# Side-chain swaps in a nanobody against a glutaredoxin domain

The nanobody covers a surface formed by a helix, the neighboring strands and their connecting loops on a glutaredoxin domain-containing protein from Virgibacillus sp. SK37. All structures here are computed, and every reported effect rests on a model's assessment of the interface, not on measurement.

Target sequence: MLIYISEDNKDCKKLMKQMDEWKVPYEVRNVTENSKYKNELQEKGVYGTPATYIGKEPNAILGFQKEKIRSSLGLADTNLNHSKTYSSQ

Starting nanobody: QVQLQESGGGLVQAGGSLRLSCAASERLSRTSTVGWFRQAPGREREFLAQIRLLFGLKYYAESVKDRTTISRDNAKNTVYLEMNNLNADDTGIYFCAAALTAASRLEEYYDYWGQGTQVTVSS

The two are predicted to dock like this:
Amino acid sequence: MLIYISEDNKDCKKLMKQMDEWKVPYEVRNVTENSKYKNELQEKGVYGTPATYIGKEPNAILGFQKEKIRSSLGLADTNLNHSKTYSSQ
Amino acid sequence: QVQLQESGGGLVQAGGSLRLSCAASERLSRTSTVGWFRQAPGREREFLAQIRLLFGLKYYAESVKDRTTISRDNAKNTVYLEMNNLNADDTGIYFCAAALTAASRLEEYYDYWGQGTQVTVSS
């Protein structure tokens, strides 16, 4: 899972925090820190962050689309199987 | 090459506190994650805490979250681990590690490791 992010972006922070809560490993490319990453996105026709690439899927998930990301990662079955309410995770 | 050096280990009394430092030989990228691990004698290395330098996002292992704090000082390229209410089970070698672009609790995602610092809790 690869996430392009920019600094001072609230949705980037929310997305990273949610991936941490789901215990999903990911890599980050900071377009604010390195213009190479901004150029990489623009060459793909992407002009915003966060932009999330999962597996071999060529198209990014744009913005903090929590449920679309969850579905693409296959996490929904794990969460549903354990409980509707967790007190100790 | 980034080199990490832990310090602040030693002998601590039960019920006491520790404050460990992890100094990096150079400034880490904001996309870096710094983690703390420990290894008790005869046990596997276990994750304790991590901080993502971007946004300062912190995560703690459930077993220690109520008495542990991870923090950073960017001016000194240093990450700190504080742990209170120590007991004999906290005895072991404490390691800091850095992942330059990855974020995970699994040690195989960490690129650079310190040599470790011994913490011994006496009763």

Numbering is sequential along each chain, with no antibody scheme applied. Every swap is in the binder, and each trial is compared with the parent sequence, the best design up to that point.

Initially, the binder's CDR1 loop lies by target Glu7, Val28, Asn30 and Glu33. CDR2 covers the target helix around Cys12, Lys13, Met16, Lys17 and Asp20, while CDR3 follows the target from Lys23 to Val28, forming backbone hydrogen bonds with the strand there.

## Trial 1

Serine in place of both Arg30 and Phe55, with isoleucine in place of Thr101, is predicted to impair binding. No reliable pose emerges. The swaps remove the side chains that formed a salt bridge to target Glu7, packed against the target helix and hydrogen-bonded to target Glu27; any of these could matter.

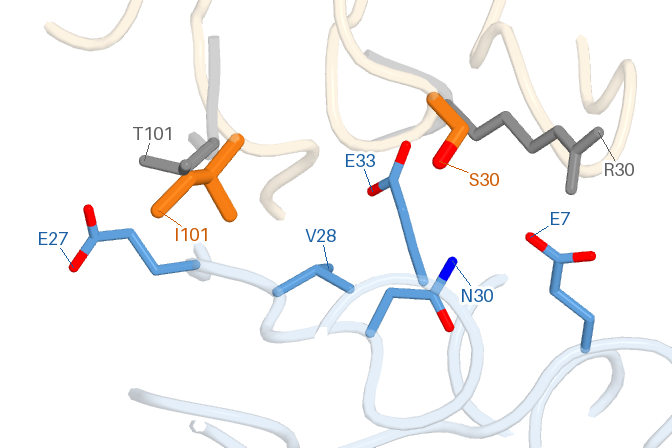
Isoleucine at 101 and serine at 30 are overlaid on the parent's pose near target Glu7, Glu27 and Val28, with old side chains gray, new ones orange and target residues blue. Here and below, any dashes link polar atoms that lie close in one sampled model; only those that persist from model to model count as bonds in the text.

## Trial 2

Arginine in place of Leu106 leaves predicted binding about the same. Neither CDR3 side chain touches the target consistently, although binder Thr101 loses its hydrogen bond to target Glu27. The parent sequence stays.

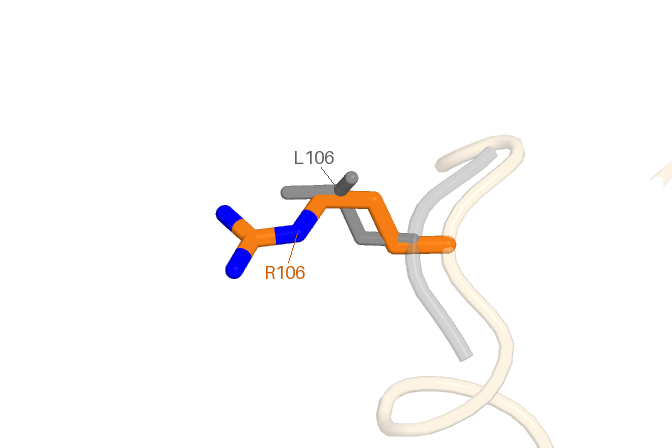
Arginine replaces Leu106, with no target residue near enough to draw.

## Trial 3

Aspartate in place of Phe55 and tryptophan in place of Ala103 are expected to reduce affinity. The binder's placement becomes uncertain. A charge may suit the spot beside target Met16 poorly, or tryptophan may crowd the backbone pairing with target Tyr26.

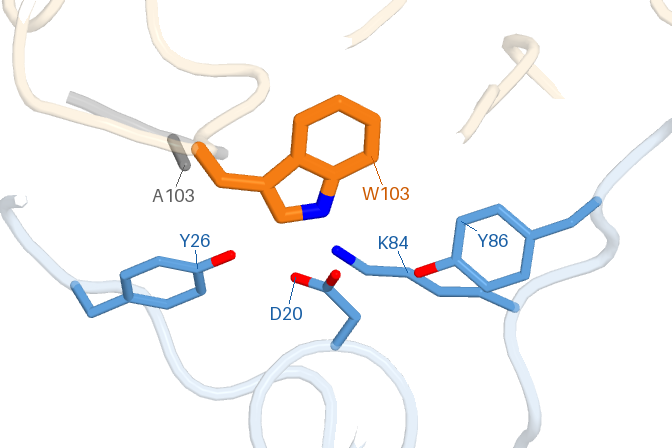
Tryptophan replaces Ala103 near target Asp20 and Tyr26.

## Trial 4

Phenylalanine in place of both Ser29 and Leu57, with asparagine in place of Thr101, has little predicted effect. Binder Phe29 trades a hydrogen bond to target Glu33 for packing, and Phe57 covers the same target residues as leucine: Lys13, Met16 and Lys17. Binder Asn101 loses contact with target Glu27 but keeps the backbone bond to target Val28. None of the swaps is retained.

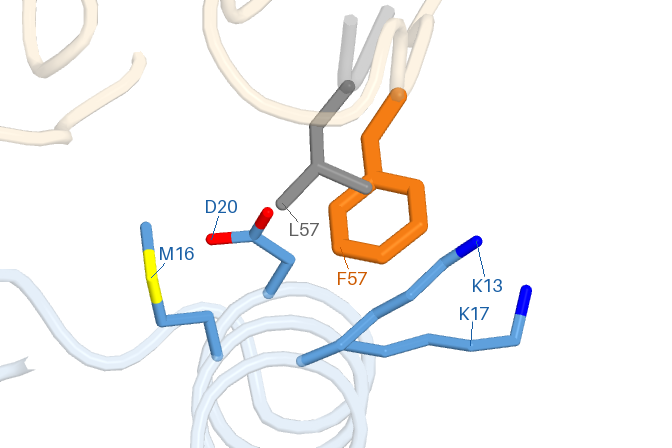
Phenylalanine replaces Leu57 beside target Lys13, Met16 and Lys17.

## Trial 5

Leucine in place of Phe55 is predicted to diminish binding. The ring rested on target Cys12, Lys13 and Met16, and without it the model finds no dependable pose. Since leucine is also hydrophobic, the size or flat shape of phenylalanine probably matters.

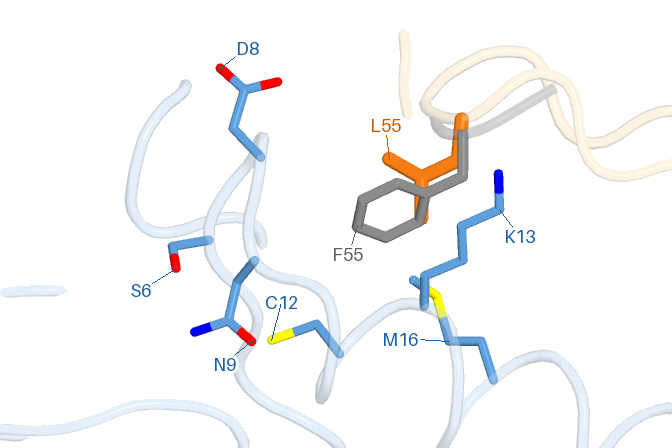
Leucine replaces Phe55 near target Cys12, Lys13 and Met16.

## Trial 6

Aspartate in place of Thr101, arginine in place of Ala102 and serine in place of Ala103 bring a predicted gain. Both backbone bonds to the target strand persist. Binder Ser103 adds a hydrogen bond to target Asp20, and Arg102 packs against target Glu27, which alanine only grazed and position 101 now releases.

Elsewhere, binder Phe55 exchanges target Cys12 for Glu7, while binder Ser29 and Leu54 lose target Glu33 and Met16, respectively. A small hydroxyl by one acid and a positive charge by another are both plausible benefits, but their shares cannot be separated. All three swaps enter the parent sequence.

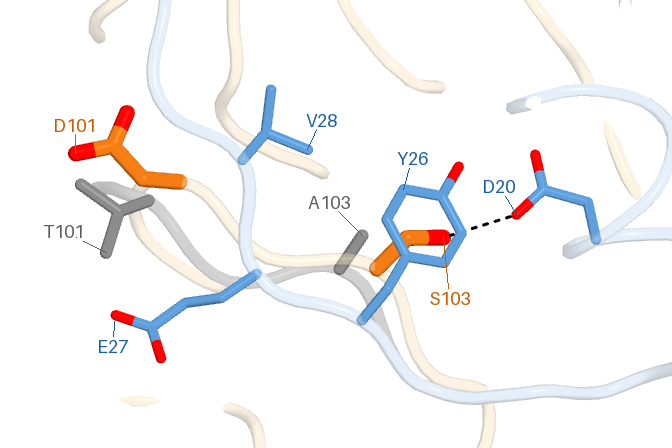
Serine at 103 and aspartate at 101 are shown with target Asp20, Tyr26, Glu27 and Val28.

## Trial 7

With isoleucine in place of Leu57 and tryptophan in place of Tyr109, expected affinity is essentially unchanged. Binder Ile57 keeps target Met16 and Lys17 but loses Lys13, while the larger ring at 109 reaches target Tyr26 as well as Pro25. These shifts may offset each other, and neither swap is kept.

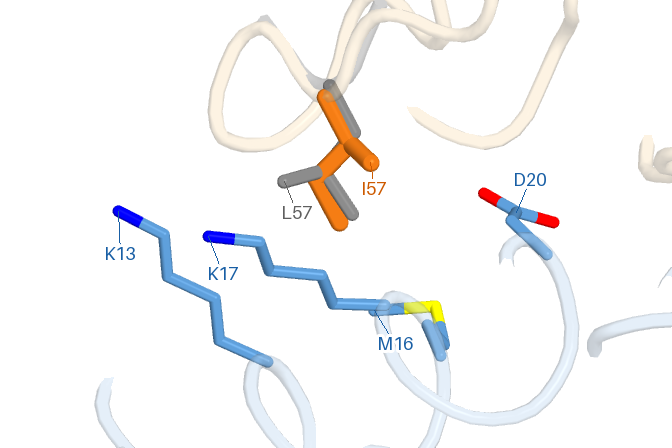
Isoleucine replaces Leu57 near target Lys13, Met16 and Lys17.

## Trial 8

Valine in place of Arg105 and arginine in place of Leu106 are predicted to improve binding. Binder Arg105 held a positive charge close to target Lys23, whereas valine packs there without that repulsion. Binder Tyr59 also gains contact with target Asp20 and Glu21.

Position 106 still makes no lasting contact, and its swap was neutral in an earlier background, so valine is the likelier contributor. Both swaps carry forward.

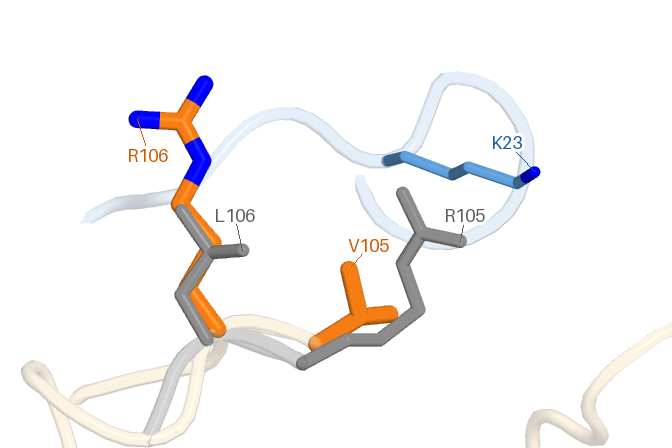
Valine at 105 and arginine at 106 are shown with target Lys23.

## Trial 9

A large predicted loss follows serine in place of Gln50, proline in place of Leu57 and asparagine in place of Ser103. No pose can be trusted. Binder Gln50 only brushed target Asp20, but proline may distort CDR2 against the helix, and asparagine may fit poorly between target Asp20 and Tyr26.

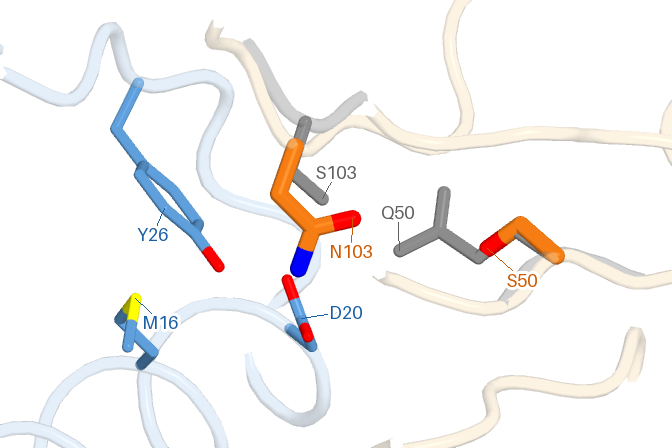
Asparagine at 103 and serine at 50 are overlaid on the parent's pose near target Met16, Asp20 and Tyr26.

## Trial 10

Tryptophan in place of Leu54 and asparagine in place of Ser103 are predicted to impair binding. Binder Asn103 preserves serine's contacts, Trp54 extends from target Glu7 to Ile5, Ser6 and Asn30, and Arg52 forms a salt bridge with target Asp20. However, binder Leu57 loses target Lys13 and Met16, and Phe55 loses target Glu7. The bulky ring may push its neighbors out of position, though asparagine could also contribute.

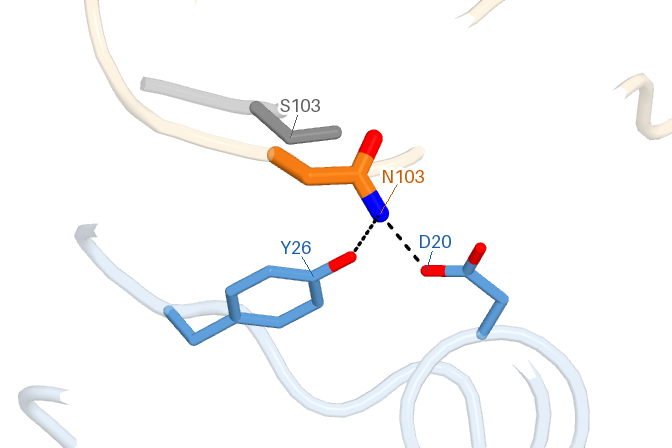
Asparagine replaces Ser103 beside target Asp20 and Tyr26.

## Trial 11

Isoleucine in place of Phe55, serine in place of Asp101 and glycine in place of Ser103 are expected to reduce affinity sharply. The model cannot place this binder with confidence. Glycine removes the hydroxyl that bonded to target Asp20 and may loosen CDR3, while isoleucine removes the ring from the target helix.

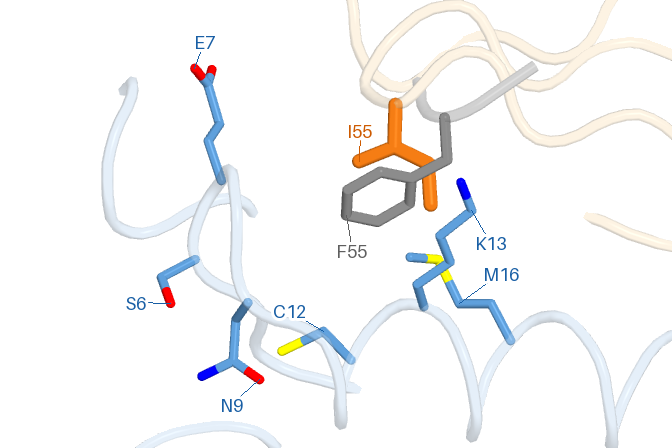
Isoleucine replaces Phe55 near target Glu7, Lys13 and Met16.

## Trial 12

Arginine in place of Ser103 is predicted to diminish binding greatly. It keeps the contacts with target Tyr26 and engages target Asp20 through a salt bridge, packing and a hydrogen bond to its backbone. Meanwhile, binder Thr31 loses target Asn30 and Tyr59 loses target Glu21. The local contacts do not explain the drop; a long side chain may disturb the wider fit.

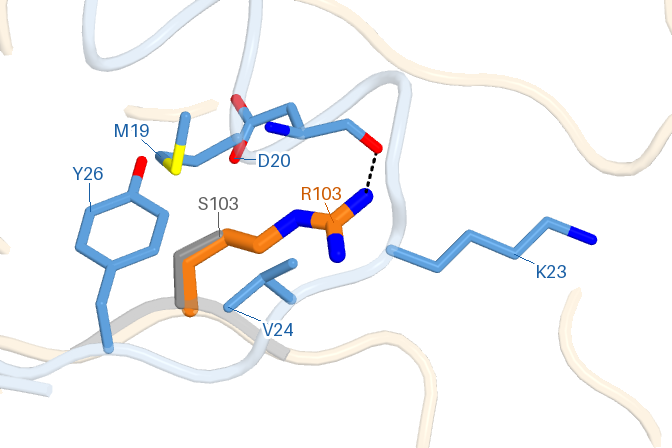
Arginine replaces Ser103 among target Met19, Asp20, Lys23, Val24 and Tyr26.

## Trial 13

Serine in place of Asp101 and asparagine in place of Ser103 give a predicted loss. The backbone bonds survive, but the hydrogen bond to target Asp20 disappears. Binder Tyr59 leaves target Asp20 and Glu21, and Thr31 leaves target Asn30. Renewed packing of binder Leu54 on target Met16 and Phe55 on target Cys12 apparently does not compensate.

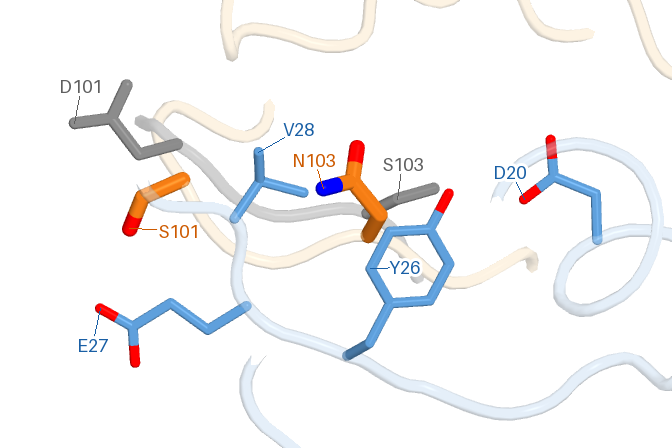
Asparagine at 103 and serine at 101 are shown with target Asp20, Tyr26, Glu27 and Val28.

## Trial 14

Methionine in place of Arg30, alanine in place of Thr31 and glutamate in place of Phe55 are predicted to impair binding severely. No credible pose remains. The swaps remove the charge paired with target Glu7, shorten the side chain against target Val28 and Asn30, and put an acid where a ring met target Glu7 and Met16.

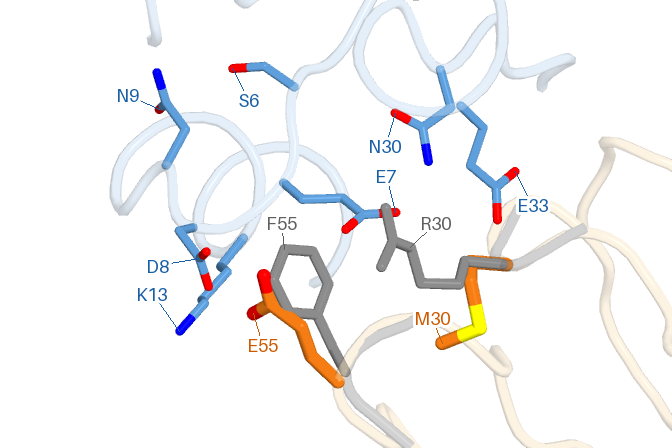
Glutamate at 55 and methionine at 30 are shown near target Glu7, Lys13 and Glu33.

## Trial 15

Phenylalanine in place of Tyr59 is predicted to boost binding substantially. This CDR2 ring stays on target Asp20 and Glu21 and exchanges Lys23 for Tyr86, Ser87 and Ser88 near the target's C terminus. Binder Arg52 gains a salt bridge to target Asp20, Leu54 regains target Met16, and Phe55 regains target Cys12.

The tyrosine hydroxyl had no hydrogen-bonding partner on the target, so removing it may allow closer seating without the cost of burying a polar group. The swap joins the parent sequence.

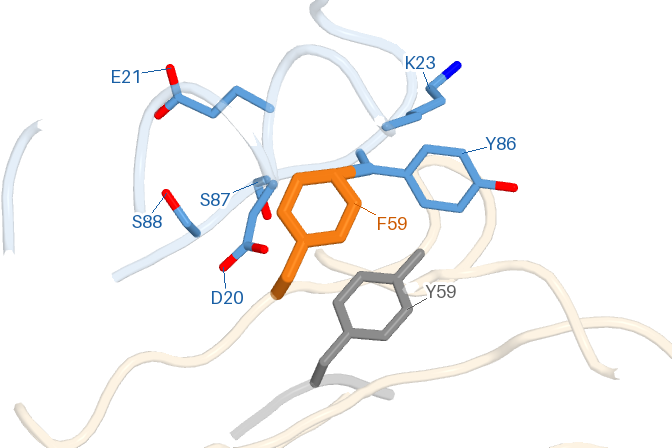
Phenylalanine replaces Tyr59 beside target Asp20, Glu21, Lys23 and Tyr86 to Ser88.

## Trial 16

Glutamine in place of Leu54 produces a large predicted loss. Leucine packed against target Ile5, Glu7 and Met16; glutamine keeps Ile5 and hydrogen-bonds to target Glu7 and Asn30. Binder Arg30 and Phe55 also stop packing on Glu7. The new polar bonds seem a poor exchange for hydrophobic packing.

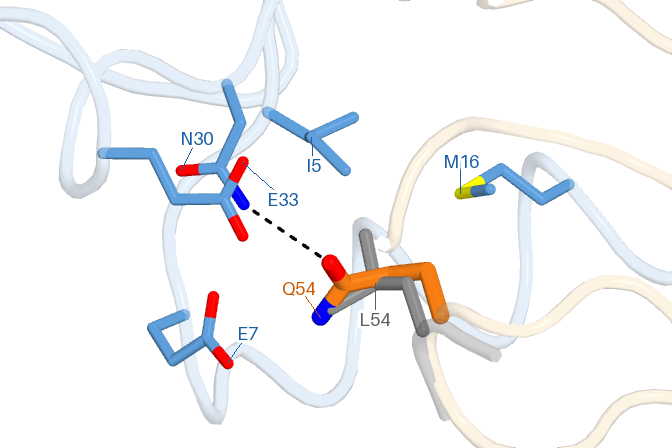
Glutamine replaces Leu54 near target Ile5, Glu7, Met16 and Asn30.

## Trial 17

Glycine in place of Arg52 is expected to enhance affinity. It gives up packing on target Met16, a salt bridge to Asp20 and a hydrogen bond to Tyr26. Binder Arg106 now reaches target Pro25, while Arg30 and Leu54 lose packing on target Glu7 and Met16, respectively. The contacts do not account for the gain, though relief of crowding is possible. Glycine is carried forward.

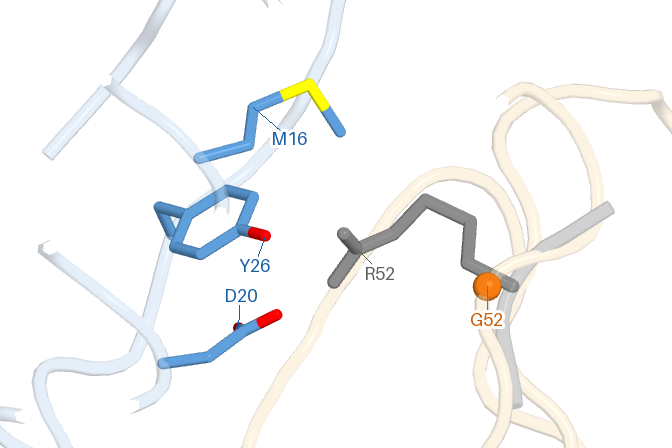
Glycine replaces Arg52 near target Met16, Asp20 and Tyr26.

## Trial 18

Isoleucine in place of Phe55, glutamate in place of Asp101 and phenylalanine in place of Tyr109 are predicted to diminish binding strongly. Binder Ile55 retains target Lys13 but loses Cys12 and Met16. Binder Glu101 keeps its backbone bond and adds a hydrogen bond to target Tyr37, and Phe109 stays on target Pro25. Reduced helix packing is the likeliest cause, consistent with trial 5.

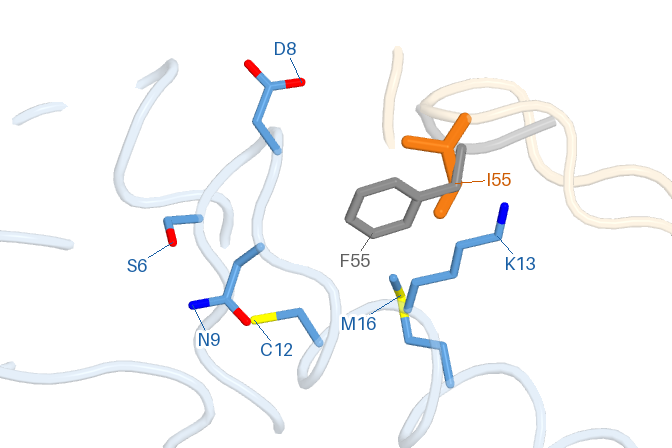
Isoleucine replaces Phe55 near target Cys12, Lys13 and Met16.

## The resulting design and the target's preferences

The best design comes from trial 17 and carries Gly52, Phe59, Asp101, Arg102, Ser103, Val105 and Arg106. Its modelled interface is confident, and it is predicted to bind far better than the starting nanobody.

Final nanobody: QVQLQESGGGLVQAGGSLRLSCAASERLSRTSTVGWFRQAPGREREFLAQIGLLFGLKFYAESVKDRTTISRDNAKNTVYLEMNNLNADDTGIYFCAAALDRSSVREEYYDYWGQGTQVTVSS

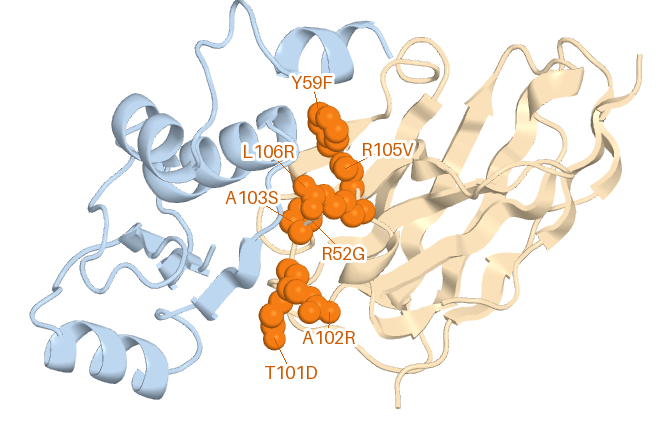
The final complex shows the target in pale blue, the binder in pale orange and side chains that differ from the start as orange spheres.

The predictions favor hydrophobic CDR2 side chains on and beside the target helix: Leu54 against target Ile5 and Glu7, Phe55 against target Cys12, Lys13 and Met16, and leucine or a comparable residue at 57. Phenylalanine is preferred to tyrosine at 59, by target Asp20, Glu21 and Lys23; its contacts with the target's C terminus are absent from the final model. Glycine is preferred to arginine at 52.

In CDR3, the favored design pairs the backbone at 101 and 103 with target Val28 and Tyr26. It has a small hydroxyl at 103 for target Asp20, arginine at 102 by target Glu27, an uncharged residue at 105 by target Lys23 and an aromatic at 109 on target Pro25. CDR1 keeps Arg30 paired with target Glu7 and Thr31 on target Val28 and Asn30, though neither is tested alone.

The predictions argue against losing the ring at 55, placing glutamine at 54, enlarging 103 and, less directly, setting a positive charge beside target Lys23. On this surface, an added hydrogen bond or salt bridge appears to matter less than a close overall fit.